# Side-chain swaps in a minibinder against a MazG protein

The target is an NTP pyrophosphohydrolase MazG putative catalytic core domain-containing protein from Bacteroidota, possibly just one domain of it.

Target sequence: MHYKGYGKHTQEELEQIIDELQNEKTDLEFTYKKEHAMLNELTQLIRDIYYAAKGFENDKELKAEDIARNISKNIEMFSRQYGFRL

Starting binder: MSSISDQLAYLYALVRFIARLLEAAKAGELSPESEEAIDRLVDEYIEREDVESYFPRSLSRRDREAIKEDGREIARVIVKMLRSL

The two are predicted to dock like this:
């Protein structure tokens, strides 16, 4: 097979590959930052739920229906923010 | 837990489980007759909800069991709290 190796065709192929790699890198960086933020917020949400319910055992002035309502509200807010479907 | 995606799937499963637990409690479906019945009721609910269906298939059996134990402990605390209503 005869290749007419003018650098323009090779350069254009390399430039397309570089552009595709740069786009992939940008997409991965965005996905990583979003996932990391979501991980941190989910972790905190679960800790908040556990300690809110656990705190009821130690404070007789707390009302279970208020705690349950706040837990449900916090889950709903998270679901709306991240498109999380329950 | 080895990847961020696996950790997210774990936390999603727990939050989804808690949300459904609260809805079941509002419907009167989680009313243990005593504190001794709480563990049994929670175990029955975990099985009914098929919590493992939320897990990515790549999770090991050890990780799946750990997720279920975390969910069981959270559920125990919530059910105990809601029993006082």

Every structure and every verdict on binding here comes from computation, not from experiment.

## Step 1: E73R

Problem: What does reversing the charge of Glu73, in the binder's fourth helix, do to the starting design?

Solution: E73R is predicted to leave the complex about as stable as before. Glutamate and arginine both only graze the target's Tyr50, which suggests that little depends on this charge. The starting design remains the baseline, the best design so far.

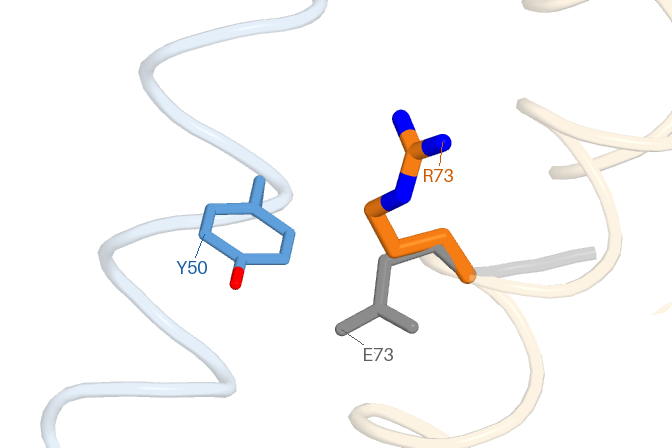
E73R beside the target's Tyr50, with the old side chain gray, the new one orange and target residues blue. Only one of the repeated predictions is pictured each time, with dashes for its possible hydrogen bonds; the text follows the consensus of the predictions, so the two can differ.

## Step 2: V15W

Problem: How does tryptophan fare in place of Val15, in the binder's first helix?

Solution: V15W underperforms in silico and is dropped. Valine rests against the target's Leu42, Leu45 and Ile46, while the variant cannot be placed reliably. Tryptophan suits nonpolar surroundings, but its double ring is probably too large for this space.

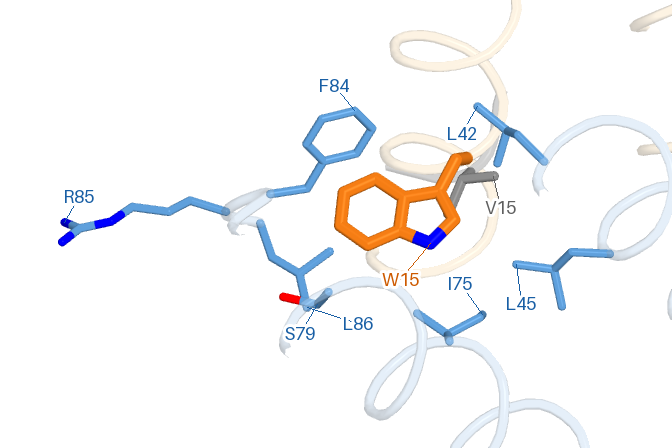
V15W among target residues including Leu42, Leu45, Ile75 and Phe84.

## Step 3: L22M

Problem: What happens when the binder's Leu22, farther along the first helix, becomes methionine?

Solution: This swap is predicted to stabilize the complex. Leucine touches the target's Ile71, and methionine keeps that contact while adding Ala68. Its longer, unbranched chain plausibly extends the nonpolar contact without crowding it. L22M joins the baseline.

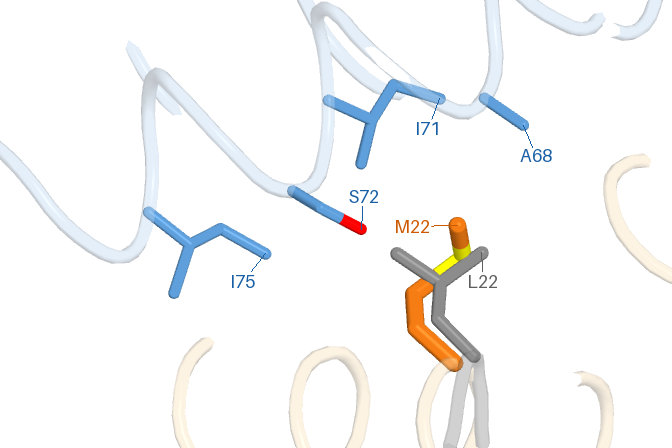
L22M with the target's Ala68, Ile71, Ser72 and Ile75.

## Step 4: M81F

Problem: How does phenylalanine compare with Met81, in the binder's fourth helix?

Solution: M81F is far inferior by the score. Methionine nestles among the target's Ala53, Phe56, Ala64, Ile67 and Ala68, whereas the variant's binding mode is uncertain. A rigid ring may follow this pocket's contours less well than a flexible chain. Met81 stays.

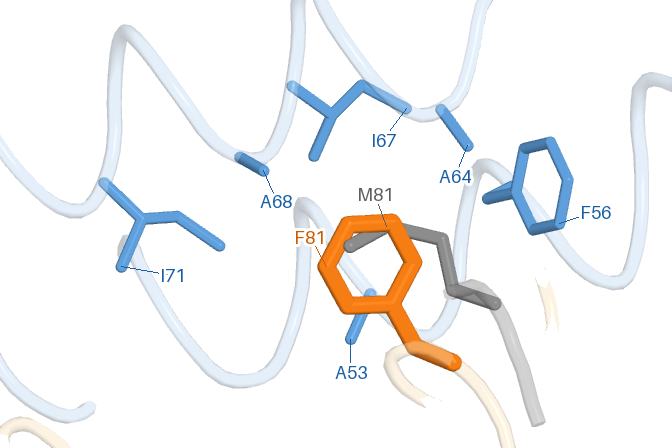
M81F with target residues including Ala53, Phe56, Ala64 and Ile67.

## Step 5: L82D

Problem: What follows from replacing the binder's Leu82, in the same helix, with aspartate?

Solution: L82D is expected to hurt badly and is discarded. Leucine only brushes the target's Ala68, and the variant has no dependable placement, so the contacts do not explain the loss. Aspartate is a poor helix former and might unsettle the binder itself.

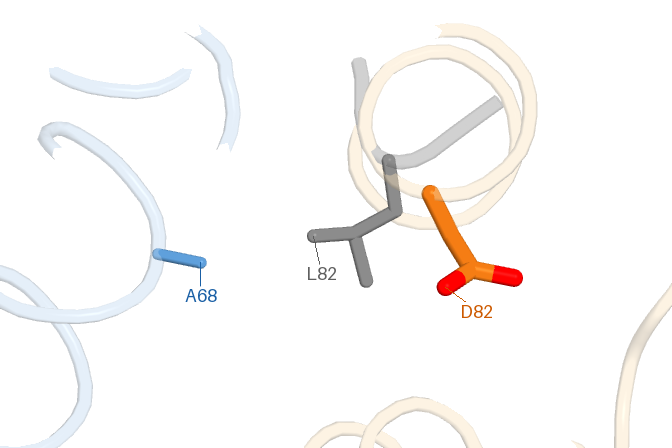
L82D near the target's Ala68.

## Step 6: M81K

Problem: What is the effect of lysine in place of the binder's Met81?

Solution: M81K is predicted to destabilize the complex severely. Its arrangement on the target is uncertain, but the pocket methionine fills, including Phe56 and Ile67, is nonpolar. Lysine is similarly flexible, yet burying its charge there would likely be costly. The baseline is unchanged.

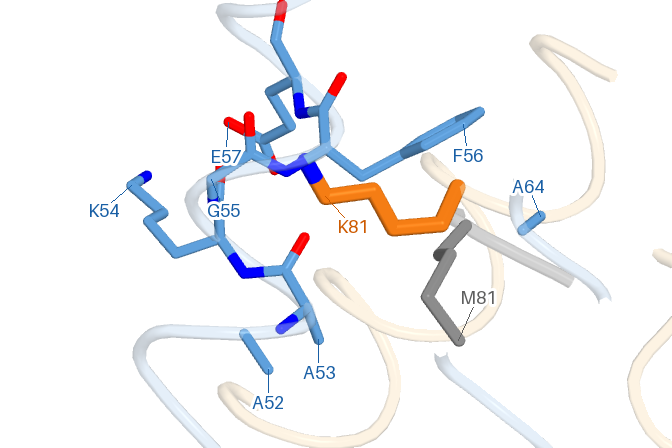
M81K laid onto the earlier design's pose, with target residues including Ala53, Phe56, Glu57 and Ala64.

## Step 7: R20I

Problem: How does the design respond when Arg20, in the binder's first helix, becomes isoleucine?

Solution: In silico, R20I underperforms by a wide margin. Arginine makes only glancing contact with the target's Leu86, and the variant yields no trustworthy pose. The contacts leave this result unexplained, and Arg20 is retained.

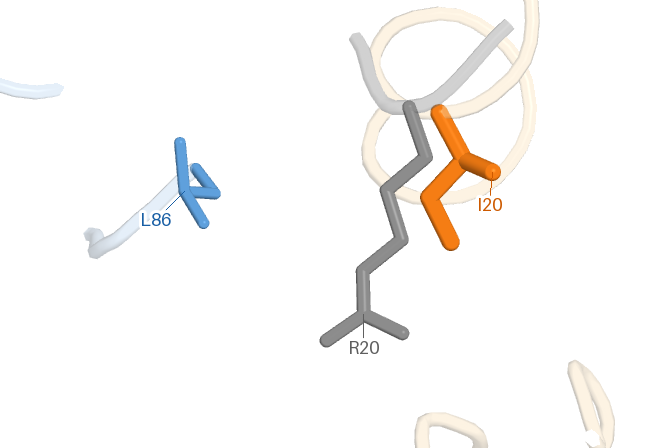
R20I near the target's Leu86.

## Step 8: V77M

Problem: What does methionine do in place of Val77, in the binder's fourth helix?

Solution: V77M is expected to hurt greatly. Valine lies against the target's Tyr50, Ala53 and Lys54, while the variant's position is unresolved. The helices may sit too close here for a longer side chain, even a nonpolar one. Valine stays.

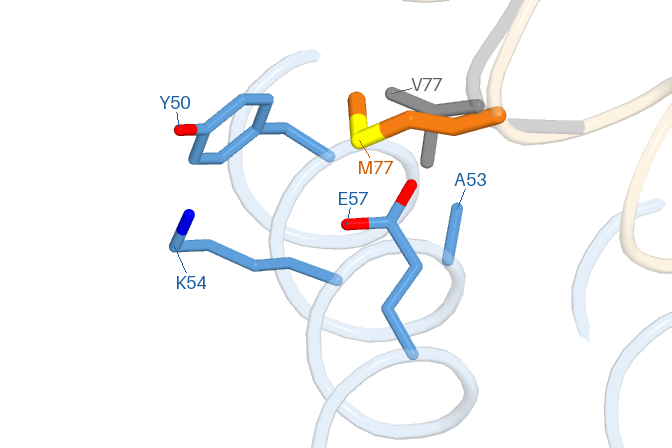
V77M with the target's Tyr50, Ala53, Lys54 and Glu57.

## Step 9: V15D

Problem: How does aspartate compare with the binder's Val15?

Solution: By the score, V15D is far inferior and is dropped. In this baseline valine meets the target's Leu42, Leu45, Ile46 and Leu86, none of which could compensate a buried charge. No reliable pose emerges with aspartate. Together with V15W, this suggests that the site needs a side chain both compact and nonpolar.

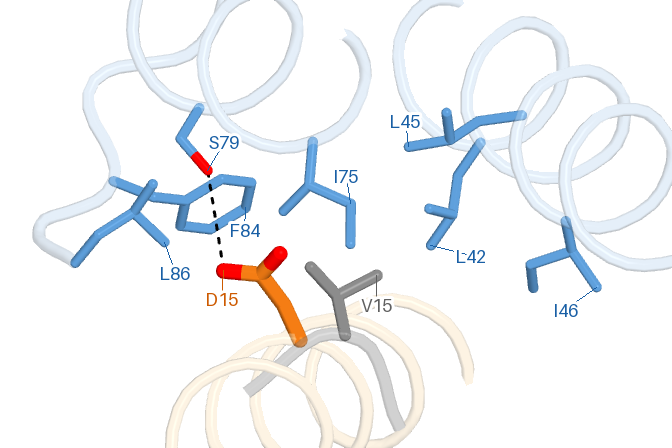
V15D among target residues including Leu42, Leu45, Ile46 and Leu86.

## Step 10: I4S

Problem: What happens when Ile4, near the start of the binder's first helix, becomes serine?

Solution: I4S is predicted to destabilize the complex. Isoleucine leans on the target's Tyr32 and Glu35, but serine loses Tyr32 and hardly reaches Glu35. The small polar side chain probably covers too little surface at this edge of the interface. Ile4 is kept.

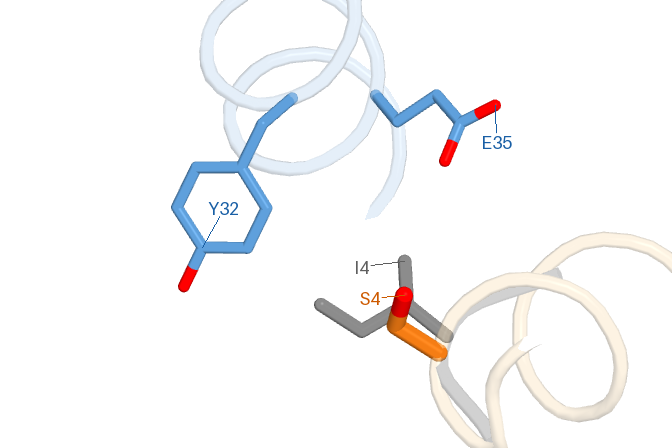
I4S with the target's Tyr32 and Glu35.

## Step 11: Y12I

Problem: How does isoleucine fare in place of Tyr12, in the binder's first helix?

Solution: Y12I outperforms the baseline in silico by a large margin. Tyrosine contacts the target's Phe84, while isoleucine contacts both Phe84 and Met38. The binder's Arg16 also gains a hydrogen bond to the backbone of the target's Arg85. A smaller aliphatic side chain may fit better between helix and loop, letting that bond form. The baseline now carries L22M/Y12I.

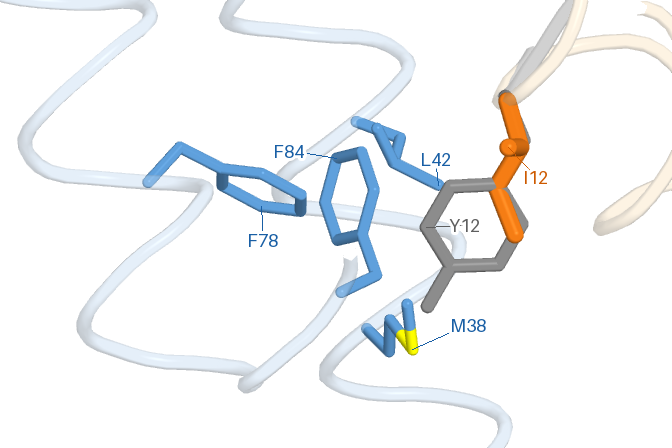
Y12I with the target's Met38, Leu42, Phe78 and Phe84.

## Step 12: M81F

Problem: What does phenylalanine at binder position 81 do now that Ile12 is present?

Solution: M81F is again predicted to destabilize the complex greatly. This time the ring can be placed, and it touches the same target residues as methionine. The binder's Leu85 gains contact with the target's Ala68, but the binder's Lys80 loses its packing and salt bridge with the target's Glu57. The ring may shift the helix enough to break that pair. Met81 remains.

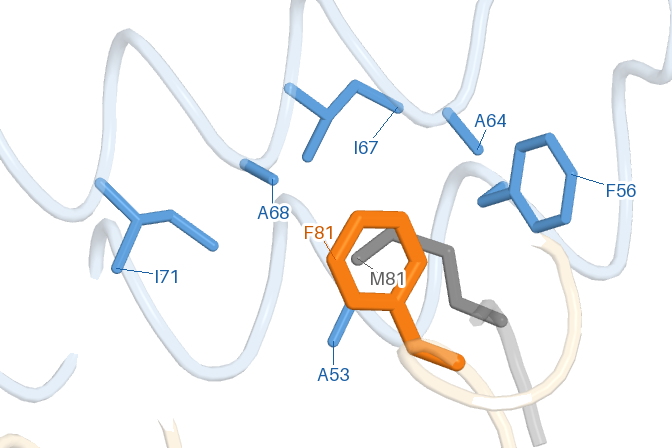
M81F with target residues including Phe56, Ile67, Ala68 and Ile71.

## Step 13: I74F

Problem: What comes of changing Ile74, in the binder's fourth helix, to phenylalanine?

Solution: I74F is roughly level with the baseline by the score and is not adopted. The ring packs against the target's Ile46 and Tyr50, which isoleucine only skims. The binder's Val15 and Leu85 also gain contact with the target's Ile75 and Ala68, respectively. However, the binder's Leu11 loses the target's Ile46, and Val15 loses the target's Leu45, so gains and losses appear to cancel.

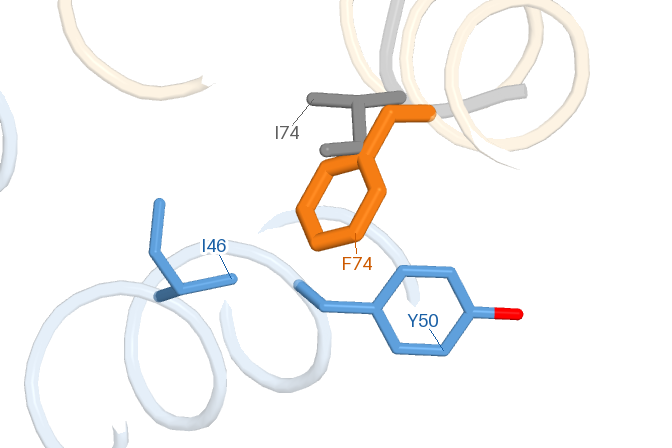
I74F with the target's Ile46 and Tyr50.

## Step 14: A19L

Problem: How does leucine compare with Ala19, in the binder's first helix?

Solution: A19L is expected to hurt substantially. Both side chains contact the target's Leu86, so the added bulk finds no new partner, and the binder's Val15 loses the target's Leu45. Leucine may wedge the helix away from the target. Alanine stays.

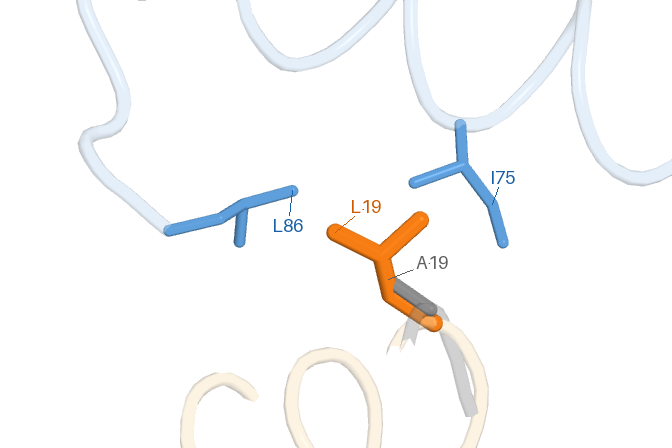
A19L with the target's Ile75 and Leu86.

## Step 15: I12S

Problem: What happens when the binder's Ile12 becomes serine?

Solution: I12S is inferior by the score, so Ile12 is retained. Serine still touches the target's Phe84, as the binder's Arg16 now does too, but it loses the target's Met38. Tyrosine also misses Met38, which suggests that the site prefers a medium-sized nonpolar side chain to either extreme.

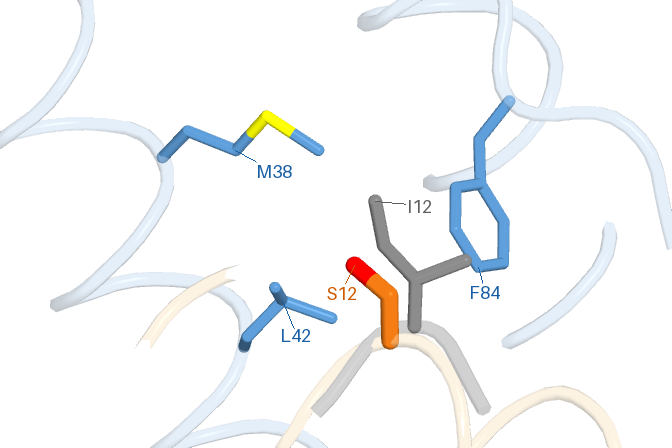
I12S with the target's Met38, Leu42 and Phe84.

## Step 16: L11I

Problem: What is the effect of exchanging Leu11, in the binder's first helix, for its isomer isoleucine?

Solution: L11I is expected to help and joins the baseline. Both isomers contact the target's Leu39, Leu42, Thr43 and Ile46, while the binder's Val77 loses the target's Lys54. These contacts do not account for the gain, though branching nearer the backbone may give a closer fit.

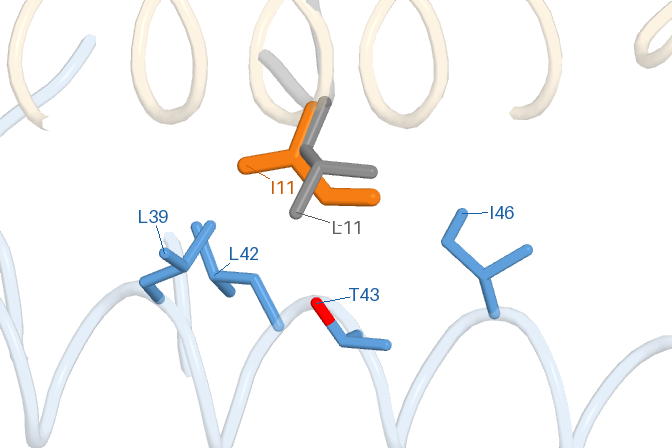
L11I with the target's Leu39, Leu42, Thr43 and Ile46.

## The resulting design

The best design carries L11I/Y12I/L22M. It far outperforms the starting binder in silico, and its interface is predicted with confidence.

Final binder: MSSISDQLAYIIALVRFIARLMEAAKAGELSPESEEAIDRLVDEYIEREDVESYFPRSLSRRDREAIKEDGREIARVIVKMLRSL

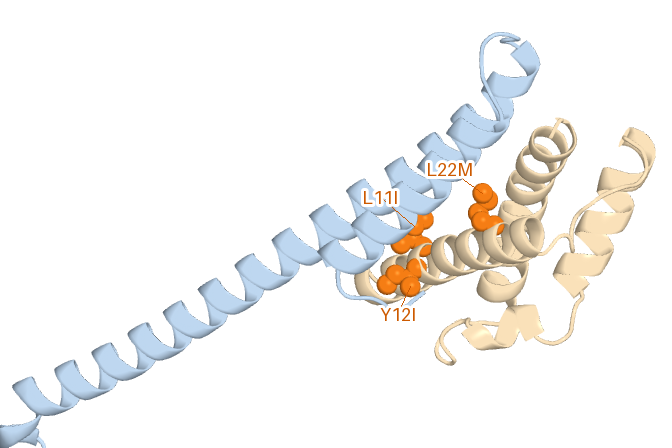
The whole final complex, with the target pale blue, the binder pale orange and the side chains of L11I/Y12I/L22M as orange spheres.

## What this target wants from a binder

The predictions favor a largely nonpolar interface carried by two binder helices. On the first, they favor isoleucine at 4, 11 and 12, covering the target from Glu35 to Ile46 and reaching its Phe84. Position 15 suits compact valine, 19 suits small alanine, and 22 suits methionine extending to the target's Ala68 and Ile71. The binder's Leu8, Leu14 and Ile18 add packing, though no swap tests them.

On the fourth helix, the predictions favor valine at 77 against the target's Tyr50 and Ala53, and flexible, uncharged methionine at 81 in the pocket around the target's Phe56. Positions 73 and 74 appear more tolerant.

Two polar links look worth preserving, although neither is tested directly: the binder's Arg16 to the backbone of the target's Arg85, and the binder's Lys80 to the target's Glu57. The binder's Arg20 and Leu82 are also favored despite their slight contact.

The predictions disfavor extra bulk at binder positions 15, 19 and 77, a ring at 12 or 81, charge at 15, 81 or 82, and serine at 4 or 12.